The surface this nanobody covers is made of β-strands and their neighboring loops, with acidic side chains and an arginine set among nonpolar groups. It belongs to a Tat pathway signal sequence domain protein from Stappiaceae, of which the sequence here may be one domain. All structures and effects on binding described below come from computational prediction, not from experiment.

Target: MRFSQIAAAYATALLMAGTAPAQSQQETPHISLELNKLEASGTACRLSFVMENRSSQDIDAASYEIVVFGKNDVINQMSVFDFGVLPQDKTIVRQFELSNLTCEGTGKLLINGPAGCSTEFVSGHCTTPLSLQSQTSVSLIQ

Starting nanobody: DVQLQASGGGSVQAGGSLRLSCVASQNIPINGTTGWYRQVPGSQRERVALIWEDYTKYAGSVEGRFTISRDNAKNSIYLQMNNLKPEDSAVYYCRAINGRVYWGQGTQVTVSS

This is the structural model for those sequences.
Amino acid sequence: MRFSQIAAAYATALLMAGTAPAQSQQETPHISLELNKLEASGTACRLSFVMENRSSQDIDAASYEIVVFGKNDVINQMSVFDFGVLPQDKTIVRQFELSNLTCEGTGKLLINGPAGCSTEFVSGHCTTPLSLQSQTSVSLIQ
Amino acid sequence: DVQLQASGGGSVQAGGSLRLSCVASQNIPINGTTGWYRQVPGSQRERVALIWEDYTKYAGSVEGRFTISRDNAKNSIYLQMNNLKPEDSAVYYCRAINGRVYWGQGTQVTVSS
């Protein structure tokens, strides 16, 4: 994996060393999805997501049904968020706007499941696990 | 009652061409992932082609013969199908994602030997 300038230094010693990169078993292939930022947009709230495909394959369509809760866990809306194509080992930023809900009125977001997934069309992204994070006061859960 | 209107199917001899069209009605932008799927009776619906921004992807069985395109000004998605084979016979459905998942009603393609 990944060895920029450190790899150059190890190349100098490589003739000596046993060479196998000492990398821990890293993780199951997954998609990292982070709610990175909320920005007020009039009476709406713009959400910025940072996604990284850490699976072993390109993801053709990364779409999820997302339930948006307001305060006190009251469902405000449910929508399909289309994050689009997610190439292997790429980081992509996607923005979505919640109409009719301010950022201050937003409680949490639930990833309710893959959207439009049928057994024959989106096998990669339908089964690829998500690792969720939020850098905001709004939780991102599944 | 927002709809995708699929059209352009029909009967054609093997080796022929058809062009399918899918017009999204009203004010639904087609700027999300869109595509064409097909279904043979008794089978599950399968992806034929998808387009997202400048990215396209095709089923292996149609690669090089089919071309998906999008015209945002006409709010339309197209599937150009060349060198058609009997195995391409199916009902073809367009699909769009924009806050919801939308399906067209389907258009029949029949390719005779």

Numbering runs sequentially along each chain and follows no antibody scheme. Each candidate carries one or more substitutions in the binder and is compared with the incumbent, the best design so far.

The first candidate is I97L, in CDR3, where the isoleucine rests against target D82. Predicted affinity decreases, and the model cannot place the binder with confidence. Leucine has the same size and nonpolar character but branches one carbon farther out, so the shape of this side chain may matter.

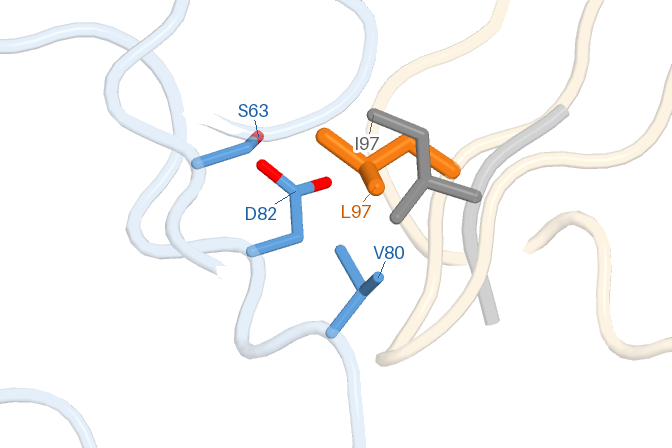
I97L overlaid on the incumbent's pose near target S63, V80 and D82, with the old side chain gray, the new one orange and target residues blue. The close-ups each come from a single predicted structure, whose polar contacts are dashed; the text goes by what most predictions agree on, which may be fewer bonds.

Next, T33N is paired with I97T. In CDR1, T33 touches target A61 and hydrogen-bonds to target D82 through both backbone and side chain, while I97 lies against that same aspartate. The pair comes out behind in the prediction, with no reliable binding mode. Asparagine could misplace the hydrogen bond and threonine offers less nonpolar surface than isoleucine, but their effects cannot be separated.

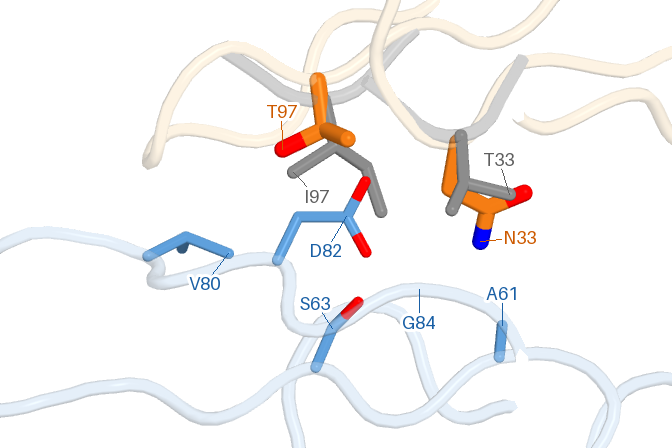
T33N and I97T overlaid on the incumbent's pose, with target A61, S63, V80, D82 and G84.

L50K replaces a CDR2 leucine that leans on target D60. This is predicted to be damaging, and the binder's placement becomes uncertain. Lysine might seem a natural partner for aspartate, but binder R47 and K57 already form salt bridges with D60, so another positive charge may crowd them.

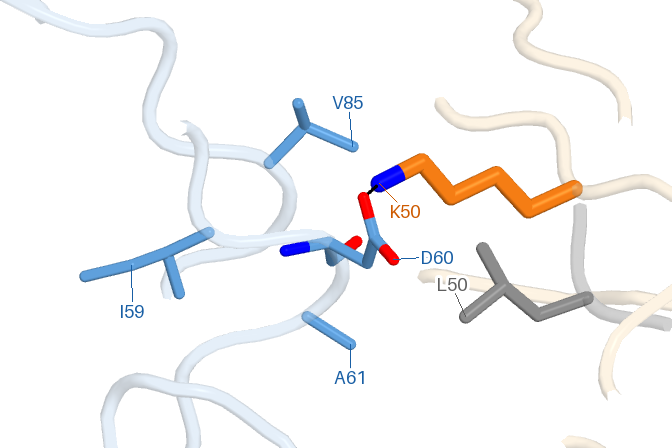
L50K beside target I59, D60, A61 and V85.

In CDR3, R95W changes an arginine that hydrogen-bonds to the backbone of target G116. Predicted affinity falls, and no dependable pose emerges. A rigid indole probably cannot reach that backbone as the flexible arginine does.

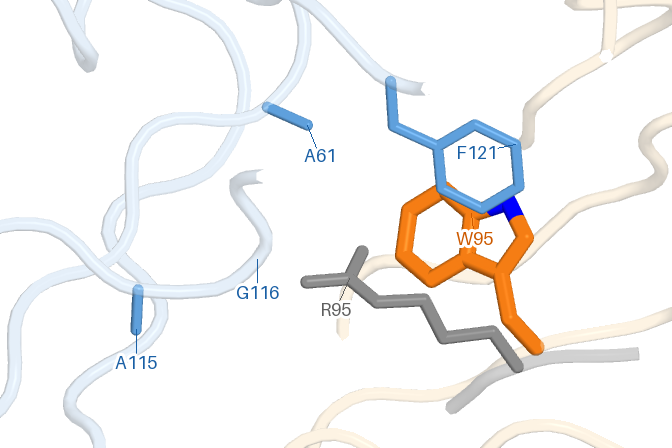
R95W beside target A61, A115, G116 and F121.

T33L acts alone on the threonine that touches target A61 and bonds to target D82. The candidate comes out behind in the prediction, without a trustworthy arrangement of the chains. Leucine lacks the hydroxyl and adds bulk, and either difference could upset the fit against the aspartate.

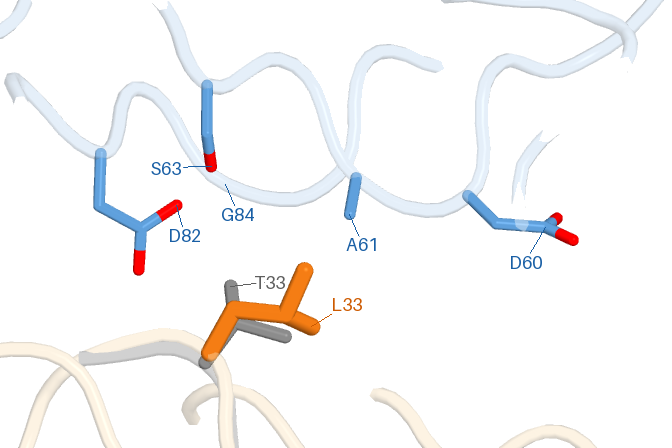
T33L overlaid on the incumbent's pose, with target D60, A61, S63, D82 and G84.

With T33K, the same partner of target A61 and D82 becomes positively charged. Predicted affinity decreases, and the docking is again uncertain. Lysine could in principle pair with D82, but it may be too long for a spot that the binder's backbone approaches so closely.

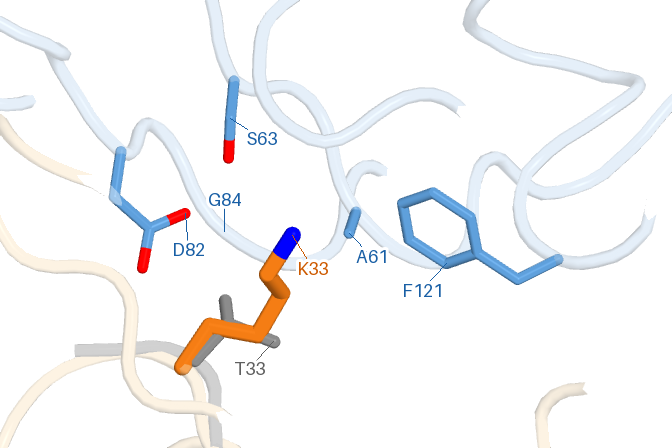
T33K overlaid on the incumbent's pose, with target A61, S63, D82, G84 and F121.

W52I concerns the CDR2 tryptophan lying across target G84, V85 and R94. The substitution is predicted to be damaging, and the model settles on no convincing complex. Glycine leaves the backbone exposed, and a flat ring plausibly covers it better than a branched aliphatic group can.

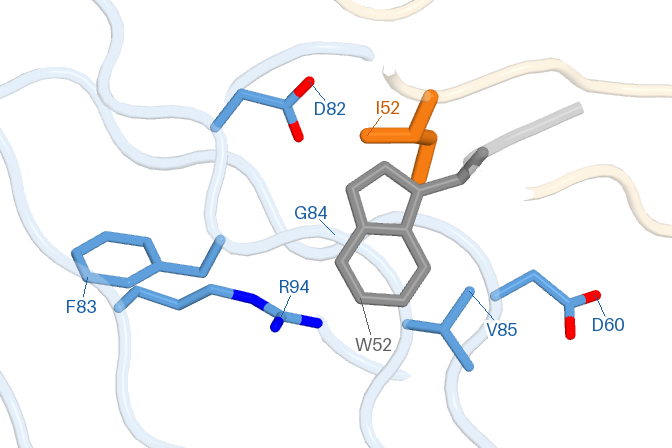
W52I beside target D60, D82, F83, G84, V85 and R94.

I97W puts a large aromatic group in place of the isoleucine against target D82. Predicted affinity falls, with no well-defined pose to inspect. Together with the leucine result, this suggests a space suited to isoleucine's particular shape.

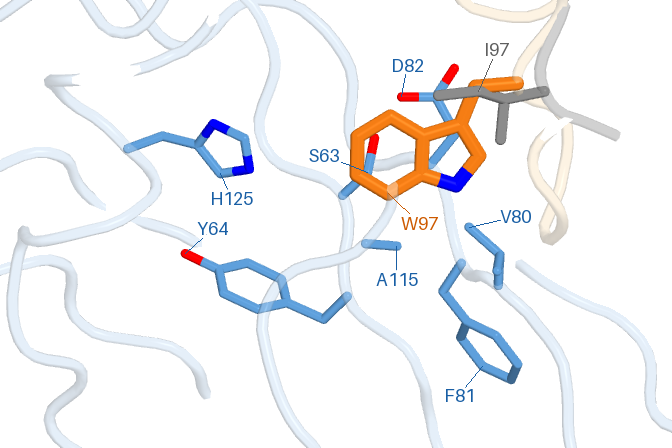
I97W overlaid on the incumbent's pose, with target S63, Y64, V80, F81, D82, A115 and H125.

W52F exchanges the tryptophan on target G84, V85 and R94 for a smaller ring. Predicted affinity rises sharply, and this candidate becomes the incumbent. Phenylalanine keeps the same partners, while binder framework residue R45 gains a backbone-to-backbone hydrogen bond with target E120. A likely reading is that the smaller ring preserves the flat surface that isoleucine lacks while letting the whole nanobody seat better.

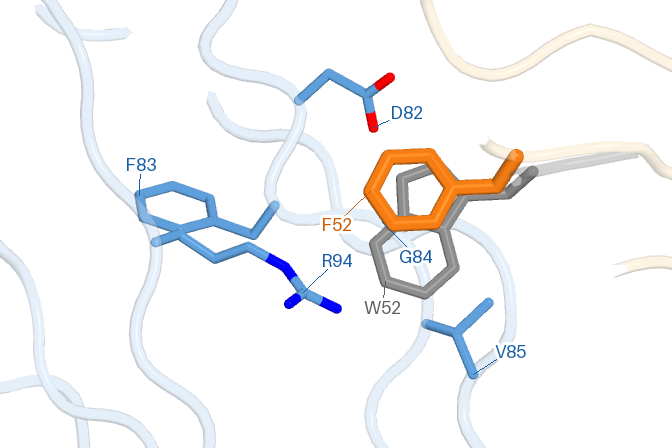
W52F beside target D82, F83, G84, V85 and R94.

L50K is now tried with F52 present, again replacing the leucine on target D60. It comes out far behind in the prediction. The lysine does form a salt bridge with D60 and touches target A61, but the binder shifts. Its Y37, R47 and V101 lose their packing against target F121, D60 and G116, respectively. The new charge pair apparently costs more across the interface than it gains locally.

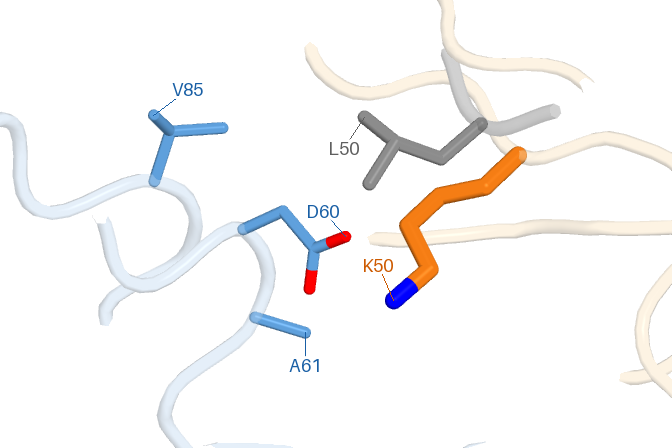
L50K in the F52 background, beside target D60, A61 and V85.

L50I and Y55L arrive together in CDR2, where L50 contacts target D60 and Y55 contacts target V85. The combination is predicted to be advantageous, and both substitutions are carried forward. I50 stays on D60, whereas L55 has no consistent partner in this model. Binder F52 picks up target F83, and binder K57 stops packing against D60. The loop may be settling into a better fit, though neither substitution can be credited alone.

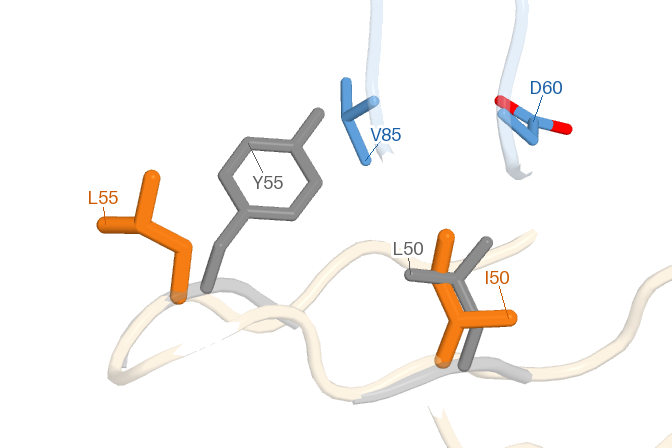
L50I and Y55L beside target D60 and V85.

G99N adds a side chain to a CDR3 glycine whose backbone hydrogen-bonds to the backbone of target V80. Predicted affinity increases, making this the new incumbent. N99 keeps that bond, and binder T33 packs on target A61, as it does in the starting design. The asparagine side chain shows no contact that explains the gain, but it may steady the loop by being less flexible than glycine.

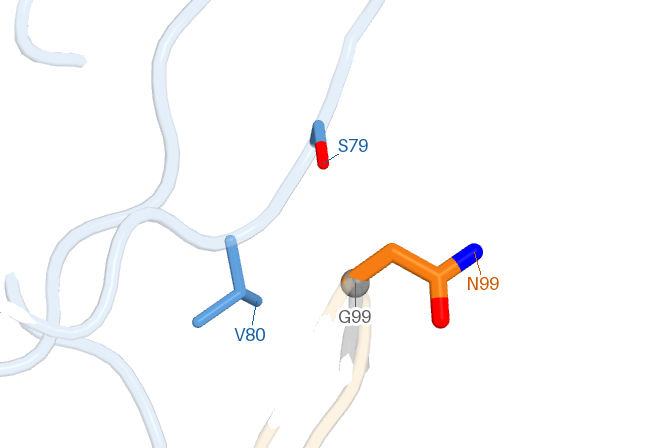
G99N beside target S79 and V80.

T33R returns to the threonine that sits on target A61 and bonds to target D82. The prediction puts it far behind, and the binder has no credible placement. As with lysine, a complementary charge seems unable to make up for a side chain too long for the site.

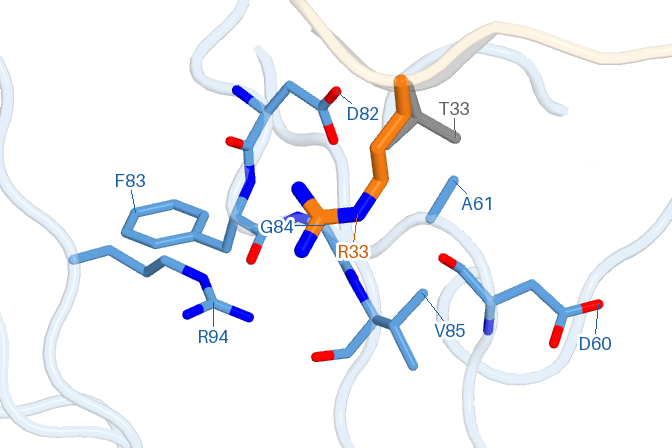
T33R overlaid on the incumbent's pose, with target D60, A61, D82, F83, G84, V85 and R94.

F52R replaces the ring that now covers target F83, G84 and R94. Predicted affinity falls steeply. The arginine forms a salt bridge with target D82 and a hydrogen bond to its backbone, but it also lies near the like charge of target R94, and binder T33 loses target A61. Repulsion and lost aromatic packing probably outweigh the new polar bonds.

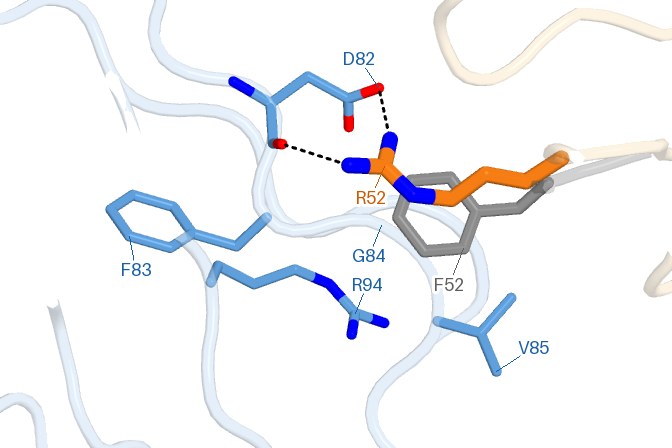
F52R beside target D82, F83, G84, V85 and R94.

L55R changes a leucine that, in the current incumbent, does rest on target V85. Predicted affinity decreases. The arginine finds no lasting partner, and binder K57 and T33 lose their packing on target V85 and A61, respectively. Binder Q44 trades its packing on target E120 for hydrogen bonds to the backbone of target F121 and V122. A charged group is presumably a poorer neighbor for valine than a nonpolar one.

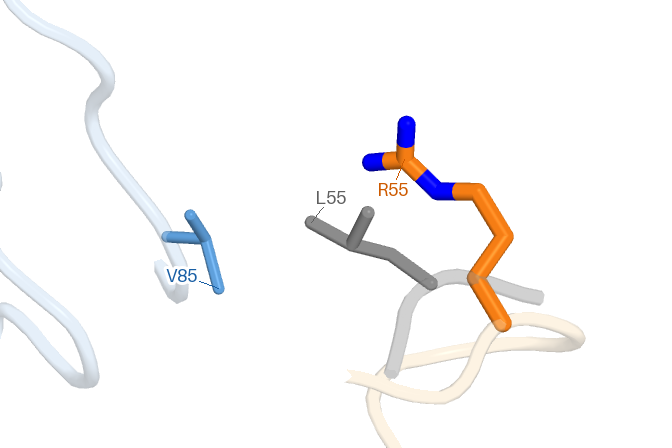
L55R beside target V85.

The best design overall carries L50I, W52F, Y55L and G99N. It comes out far ahead of the start in the prediction, and its interface is modelled with confidence.

Final nanobody: DVQLQASGGGSVQAGGSLRLSCVASQNIPINGTTGWYRQVPGSQRERVAIIFEDLTKYAGSVEGRFTISRDNAKNSIYLQMNNLKPEDSAVYYCRAINNRVYWGQGTQVTVSS

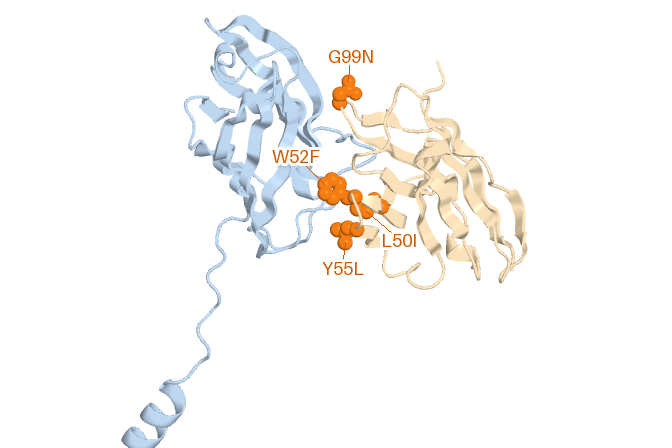
The whole final complex, with the target pale blue, the binder pale orange and the side chains that differ from the start as orange spheres.

The predictions favor a binder that meets target D82 with compact, closely fitting side chains: threonine at 33 for hydrogen bonding and isoleucine at 97 for packing. Over target F83, G84 and R94, they favor a flat, uncharged ring at 52, with phenylalanine well ahead of tryptophan. Nonpolar I50 and L55, favored as a pair, rest on target D60 and V85, while binder R47 and K57 supply the charge for D60, and K57 also reaches target D58. At 99, asparagine is preferred to glycine and maintains the backbone bond to target V80.

The rest of the modelled interface is largely untested by substitution. Binder V101 covers target A115 and G116, framework Y37, R45 and W103 pack on target F121, and framework Q39, Q44 and R45 hydrogen-bond to target T119 or E120.

The predictions argue against larger side chains at 33, reshaping 97, an aliphatic replacement for the ring at 52, and tryptophan at 95. They also disfavor added positive charge at 33, 50, 52 and 55: acidic as this surface is, even the substitutions that form a new salt bridge lower predicted affinity.